Student: How does a minibinder grip a sheet where hydrophobic side chains lie among charged and polar ones, which are costly to bury without partners?

The target is a DUF4367 domain-containing protein from Bacillaceae: MKFKLTYLMLGLLVVLAACNSGGGSSTENQLETLKDNYPEVKTELEKLPEEFRNEITVPSKKSVPLDVSEVEAVAETKLKPYGMNFYYVEDEKRLNVSIKDQKGIDVSLGKDSNQELDNDINGYYSEGGGISKLMWLSENKNALYSIQGVVPPEQDSPFKKEEMVEIANSIIQQRK

The starting binder is: GIKFIDYSEVRKQAEELIKKGIDPDEALKAILKILEKNNIYYSSPDVEIIKYYLKNAKEKLKKQ

Modelled complex:
């Protein structure tokens, strides 16, 4: 009797893992899982030089406070610095993840950073106009990360400061 | 240094332009020119947010 129940629980976990293949791994498989599930992610990444492509990290699935139905990707290669954008979509709600190539560019977020992140990284958090935004430089300073939580007006946002920090830290922890 | 978009200010700009009867596509161009004039960097996600503000402002005007 216990074996049948255990088998059913394992079956349920397998089904959830199959539905969530984009979030099945902890670190280096997050981007690969997106590439497998959303062909345009691979196509857009291939537009980038390998050196910048190696700077690209996406949040862990569990850190994203949405029931994601779609991930869209757009590389920005017409002008330097190059960029990569990911859009995690649930209906009208979005998490935008933007990575900008900063290698060889003297960039500063300024002295007035207002949010401590993991690994002694300091970021800028702001809210306004229905947007939560958090920005930080990668540890090696070769990439500028920006995440934006977007919700329709007058809806409760799942993107409070704490959620935004968790998303950022899931990216930062993967880049060790 | 990097200058950041002030989304509250951009939202107000979007609402003002729509109230003046400016077409949303022309209002988008105007807002982007203001950002460029002030050396404020923007990328595709920011453009999508500005379009969202313009759409929302247009819908609000119709309800009045």
């Amino acid at each position: 009797m216990k074996f049948k129940l255990t088998y059913l629980m394992l079956g349920l976990l397998v089904v959830l893992a199959a539905c969530n293949s984009g979030g099945g791994s902890s670190t280096e498989n997050q981007l690969e899982t997106l590439k497998d599930n959303y062909p345009e992610v691979k196509t857009e990444l291939e537009k980038l030089p390998e050196e910048f492509r190696n700077e690209i990290t996406v949040p862990s699935k569990k850190s994203v406070p949405l029931d994601v139905s779609e991930v869209e990707a757009v590389a920005e290669t017409k002008l330097k610095p190059y960029g990569m954008n990911f859009y995690y979509v649930e209906d009208e709600k979005r998490l935008n993840v933007s990575i900008k190539d900063q290698k060889g560019i003297d960039v500063s977020l300024g002295k007035d950073s207002n949010q401590e992140l993991d690994n002694d990284i300091n970021g800028y958090y702001s809210e306004g106009g229905g947007i939560s935004k958090l920005m930080w430089l990668s540890e090696n300073k070769n990439a500028l990360y920006s995440i934006q939580g977007v919700v329709p007006p007058e809806q409760d946002s799942p993107f409070k400061k704490e959620e935004m920090v968790e998303i950022a830290n899931s990216i930062i922890q993967q880049r060790k | 240094g990097i200058k950041f978009i002030d989304y509250s200010e951009v939202r107000k700009q979007a609402e003002e332009l729509i109230k003046k009867g400016i077409d949303p596509d022309e209002a988008l161009k105007a807002i982007l020119k203001i950002l460029e004039k002030n050396n404020i960097y923007y990328s595709s996600p920011d453009v999508e947010i500005i379009k969202y503000y313009l759409k929302n402002a247009k819908e609000k005007l119709k309800k009045q």

Tutor: It needs to cover the former while satisfying the latter. All structures and binding effects here are a prediction model's presumably reasonable guesses, not measurements. Each round edits the incumbent, the best design so far. Residues we number up to 64 are the binder's, and higher ones are the target's.

Student: What do p.Ser8Lys and p.Asn56His do?

Tutor: The predicted effect is neutral, so the start remains the incumbent. Lys8 trades serine's hydrogen bond to the target's Gly129 backbone for packing against Gly128. His56 rests on Pro153, which asparagine only grazes.

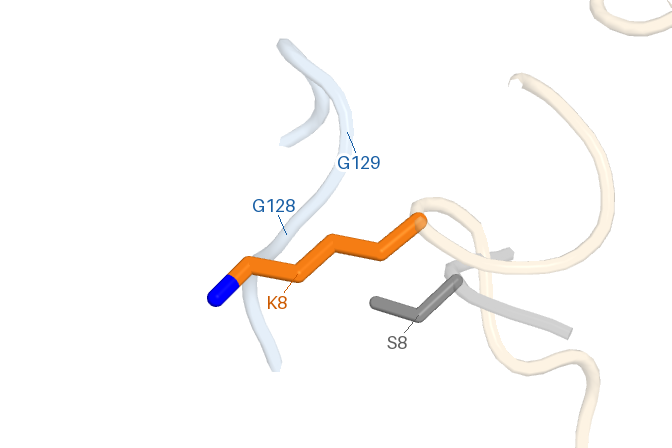
Edit p.Ser8Lys by target Gly128 and Gly129, with the old side chain gray, the new orange and target residues blue. Each close-up shows one of several predicted models, with close polar atoms joined by dashes; the text follows the consensus of the predictions, so the two can differ.

Student: And p.Arg11Lys with p.Tyr41Leu?

Tutor: Expected affinity is about the same, and neither is kept. Lysine lies against target Gly129 as arginine does. Leu41 gives up tyrosine's hydrogen bond and packing with Lys100 and merely brushes Met135, suggesting that the Lys100 contact is dispensable.

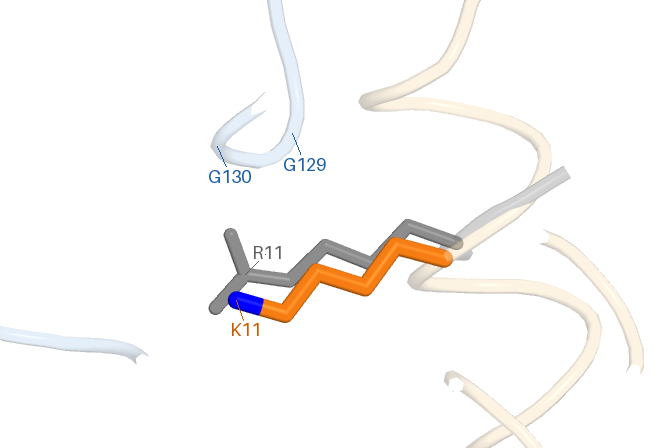
Edit p.Arg11Lys beside target Gly129 and Gly130.

Student: What about p.Phe4Pro, p.Asp23Ser and p.Ser43Asp?

Tutor: The prediction is neutral, and the incumbent stays. Phe4 covers target Leu109, Tyr124 and Met135, whereas proline reaches only Tyr124. Asp43 gains a salt bridge to Lys133 and a hydrogen bond to Ser146, while position 23 has no lasting contact. Gains and losses may cancel.

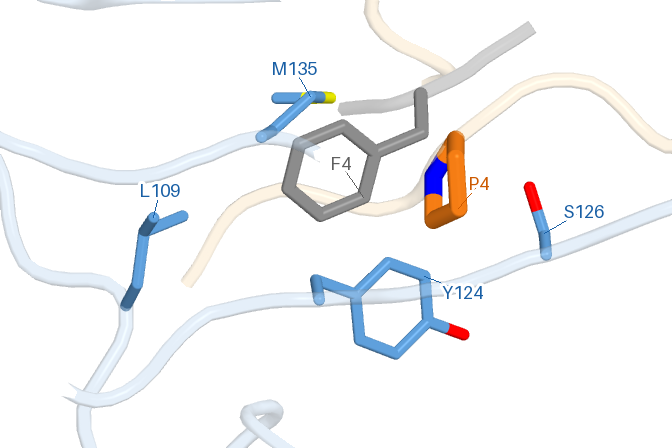
Edit p.Phe4Pro with target Leu109, Tyr124 and Met135.

Student: How does the round with p.Arg11Leu and p.Asn56His go?

Tutor: The pair is expected to enhance affinity and becomes the incumbent. Leu11 keeps the target's Gly129 and adds Pro153, whose ring suits a nonpolar neighbor. His56 also meets Pro153 and hydrogen-bonds to Glu154. Elsewhere, binder Tyr52 settles against Val150 and Val151, though Glu15 nears the like-charged Glu154. His56 brings no gain alongside Lys8, so leucine or the combination may be responsible.

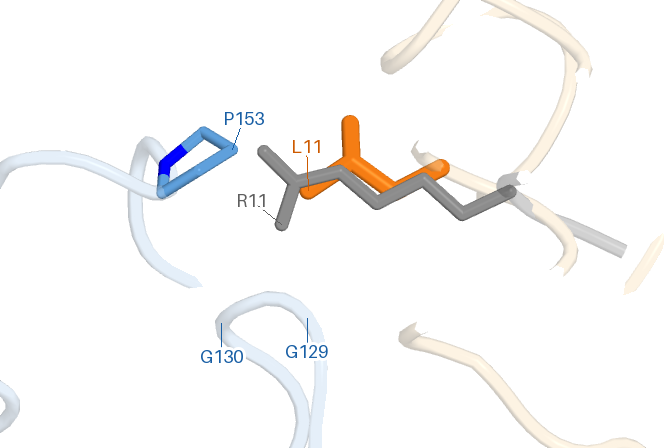
Edit p.Arg11Leu near target Gly129, Gly130 and Pro153.

Student: What follows from p.Leu11Ile and p.Tyr53Ser?

Tutor: The predicted effect is negative, and both are dropped. No reliable binding arrangement emerges. In the incumbent, Tyr53 hydrogen-bonds to the target's Gly129 backbone and lies against Gly129 and Ile131. Serine probably cannot reach that far, though isoleucine's different branching could also hurt.

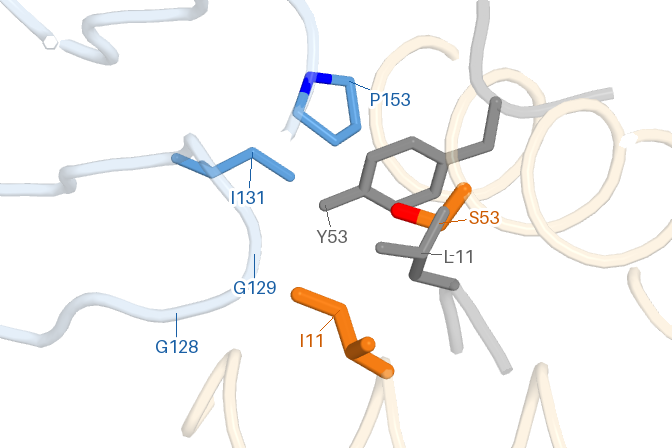
Edits p.Leu11Ile and p.Tyr53Ser with target Gly129, Ile131 and Pro153.

Student: And p.Phe4Tyr with p.Asp46Ser?

Tutor: Predicted affinity hardly moves, so the incumbent stands. Tyr4 retains target Tyr124 and Met135 but loses Asp112. Ser46 forfeits the salt bridge to Lys133, which therefore seems inessential here.

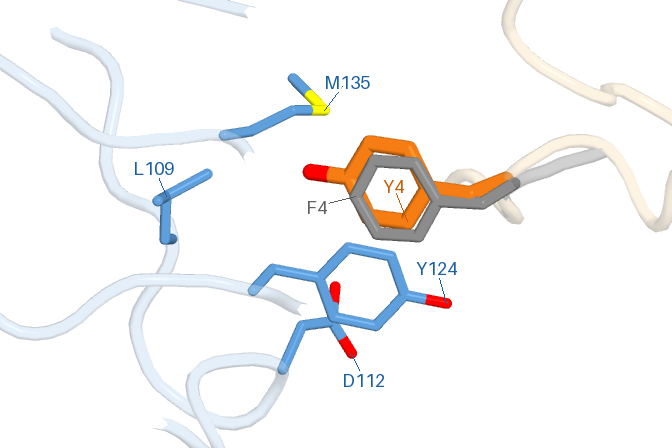
Edit p.Phe4Tyr among target Asp112, Tyr124 and Met135.

Student: What of p.Leu11Phe, p.Tyr41Phe and p.Pro45Asp?

Tutor: They are expected to reduce affinity and are discarded. The binder cannot be placed with confidence. Pro45 lightly touches the target's sheet around Tyr87, where a charge might be costly to bury, and Phe11 might crowd Pro153. Tyr41 has no stable contact to lose.

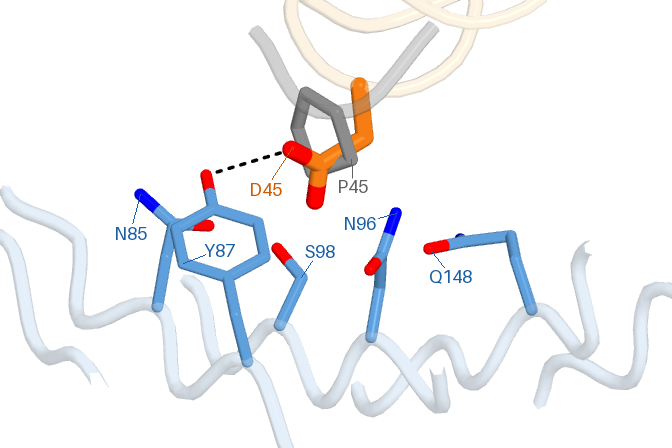
Edit p.Pro45Asp facing target Asn85, Tyr87 and Asn96.

Student: How do p.Ser43Asp and p.Glu48Lys fare?

Tutor: Their predicted effect is positive, and both carry forward. Glancing contacts become closer ones: Asp43 with target Lys100, and Lys48 with Tyr87. An acid plausibly suits the nearby lysine, and Lys48's long chain can lie along an aromatic ring. The gain comes despite Tyr52 leaving Val150 and Val151.

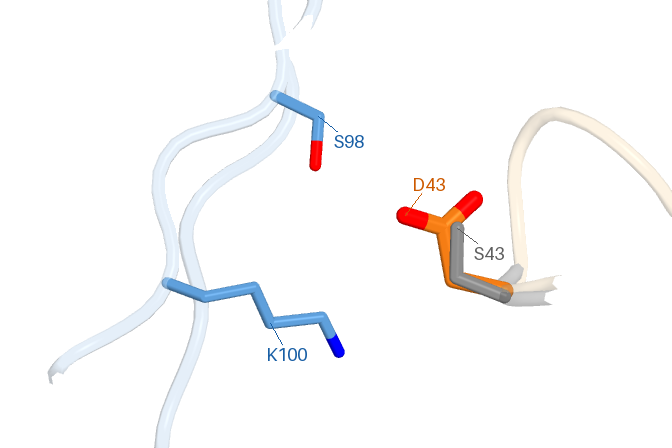
Edit p.Ser43Asp beside target Ser98 and Lys100.

Student: What happens with p.Ile2Pro, p.Tyr52Met and p.Lys63Ala?

Tutor: This round is expected to enhance affinity, and all three join the incumbent. Tyr52 rests only on target Pro152, while flexible Met52 spans Val150, Val151 and Pro152. Pro2 and Ala63 make no lasting contact, and His56 loses its hydrogen bond to Glu154. Better hydrophobic coverage is the likeliest reason, although methionine is not tested alone.

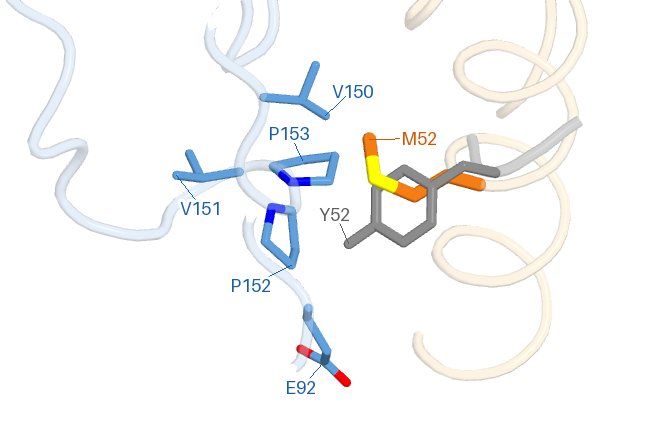
Edit p.Tyr52Met against target Val150, Val151 and Pro152.

Student: And p.Asp43Ser with p.Pro45Ala?

Tutor: The modelled effect is neutral, so neither stays. Ser43 loses faint contacts with target Ser98 and Lys100, and Ala45 keeps Tyr87 and Asn96 but not Asn85. New hydrogen bonds, from Tyr7 to Lys133 and from Ser44 to Asn85, may compensate.

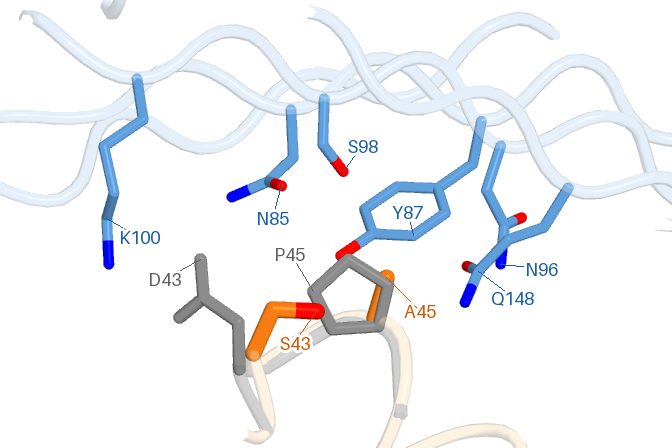
Edits p.Pro45Ala and p.Asp43Ser with target Asn85, Tyr87, Asn96 and Lys100.

Student: What do p.Ser44Arg and p.Met52Glu bring?

Tutor: A strongly negative predicted effect, so the incumbent holds. Ser44's hydrogen bond to target Glu76 gives way to an arginine near the positive Lys100. Glu52 abandons the hydrophobic patch, pairing with Arg94 but approaching Glu92. The binder shifts and forms other salt bridges, which apparently cannot offset the repulsion and lost packing.

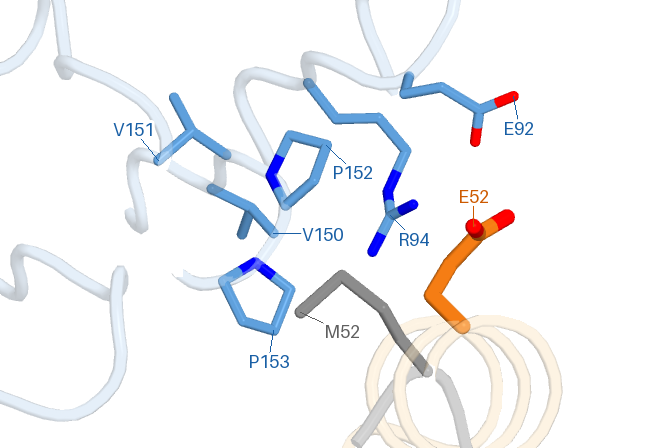
Edit p.Met52Glu with target Glu92, Arg94 and Val150 through Pro153.

Student: How about p.Phe4Met and p.Tyr7Lys?

Tutor: They are expected to reduce affinity sharply and are rejected. The variant has no trustworthy placement. In the incumbent, Phe4 covers target Asp112, Tyr124 and Met135, while Tyr7 touches Ile131 and hydrogen-bonds to Gln148. Losing both rings probably removes substantial packing.

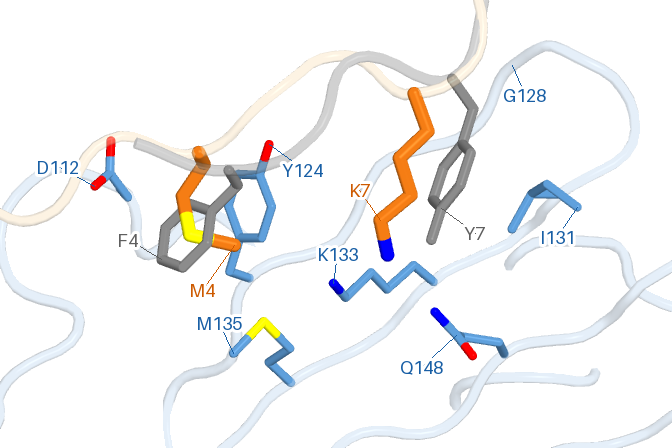
Edits p.Tyr7Lys and p.Phe4Met, laid onto the earlier pose, with target Tyr124, Ile131, Met135 and Gln148.

Student: And p.Leu11Trp, p.Ile49Met and p.Lys60Ala?

Tutor: The predicted effect is strongly negative, and none is kept. With no dependable pose, only the old contacts offer clues: Leu11 on target Pro153, Ile49 on Ile131 and Val150, and Lys60 paired with Glu154. Tryptophan's bulk, methionine's shape or the missing salt bridge could each contribute.

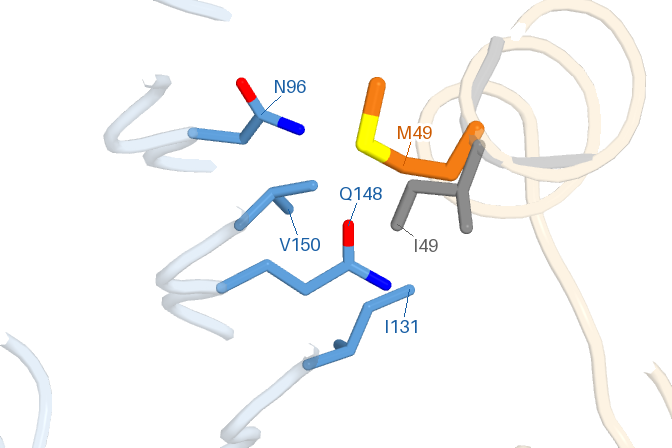
Edit p.Ile49Met near target Ile131, Gln148 and Val150.

Student: What comes of p.Tyr7Val with p.Tyr41Gln?

Tutor: A large reduction in affinity is expected, leaving the incumbent in place. The binder sits differently, with Val7 touching target Ile131 and Val150 and bonding to Gln148 through its backbone. Position 41 loses only a faint Lys100 contact, so the missing Tyr7 ring is the likelier cause.

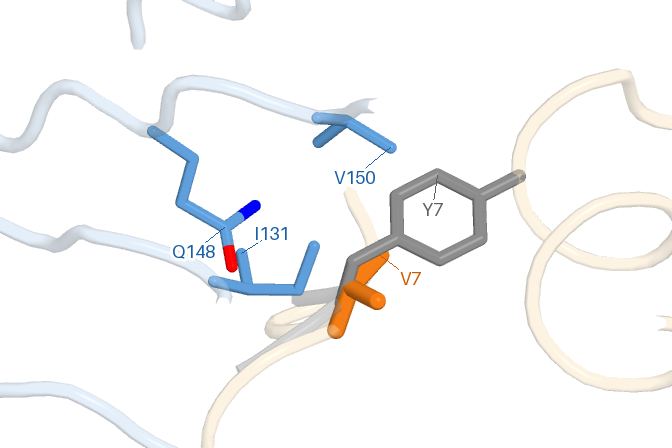
Edit p.Tyr7Val, with the old binder laid onto the new pose, by target Ile131, Gln148 and Val150.

Student: What about p.Phe4Tyr with p.Met52Leu?

Tutor: The computed effect is strongly negative, and both are set aside. No convincing complex emerges to explain why. Tyr4 is tolerated in an earlier round, so branched leucine may fit the target's Val150 to Pro152 stretch poorly. But the background differs, and tyrosine cannot be cleared.

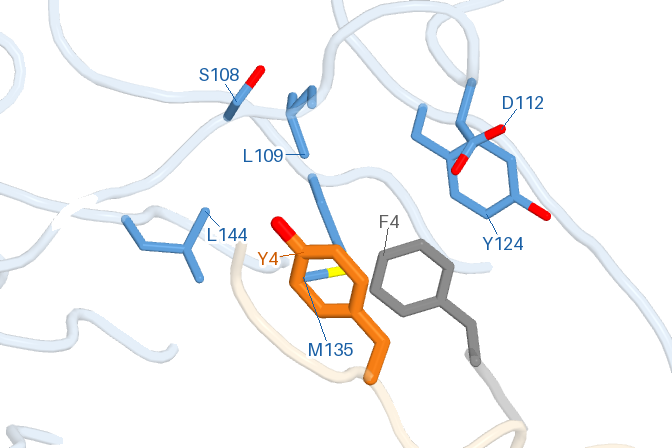
Edit p.Phe4Tyr with target Leu109, Asp112, Tyr124 and Met135.

Student: And p.Ser8Asp with p.Asp23Ser?

Tutor: These are expected to enhance affinity, and both are kept. Asp8 preserves the hydrogen bond to the target's Gly129 backbone and adds packing on Gly128, whereas Lys8 offers only the packing. Tyr7 also gains contact with Lys133. Position 23 has no stable contact, which points toward Asp8 without isolating it.

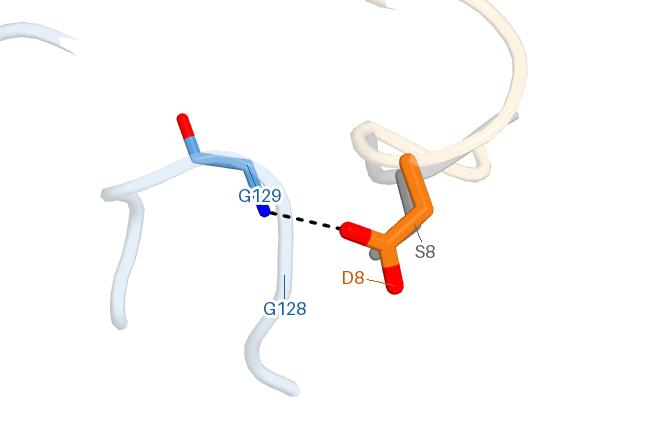
Edit p.Ser8Asp beside target Gly128 and Gly129.

Student: Which design is best overall?

Tutor: This incumbent, predicted to be far better than the start, with a confidently modelled interface: GPKFIDYDEVLKQAEELIKKGISPDEALKAILKILEKNNIYYDSPDVKIIKMYLKHAKEKLKAQ

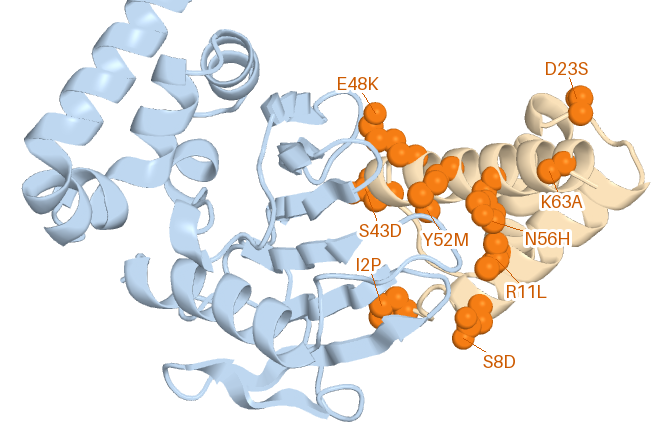
The final complex, with the target pale blue, the binder pale orange and side chains changed from the start as orange spheres.

Student: So what does this target want?

Tutor: The predictions favor well-fitted nonpolar contacts, though grouped edits blur individual credit. That means aromatic rings at binder positions 4 and 7, over target Tyr124, Met135 and Ile131, with Ile49 on Ile131 and Val150. Flexible Met52 covers Val150 to Pro152, and Leu11, Tyr53 and His56 gather around Pro153.

They also favor matched polar partners: Asp8 and Tyr53 for the Gly129 backbone, Tyr7 for Gln148, Ser44 for Glu76 and Lys60 for Glu154. Asp43 pairs with Lys100 and Lys48 lies on Tyr87, though position 43, like 41 and 46, seems tolerant.

They argue against stripping the ring from position 7 or 53, putting bulky aromatics at 11, or placing arginine at 44 or acids at 45 and 52. Even mild-looking swaps deserve caution where nonpolar surfaces meet.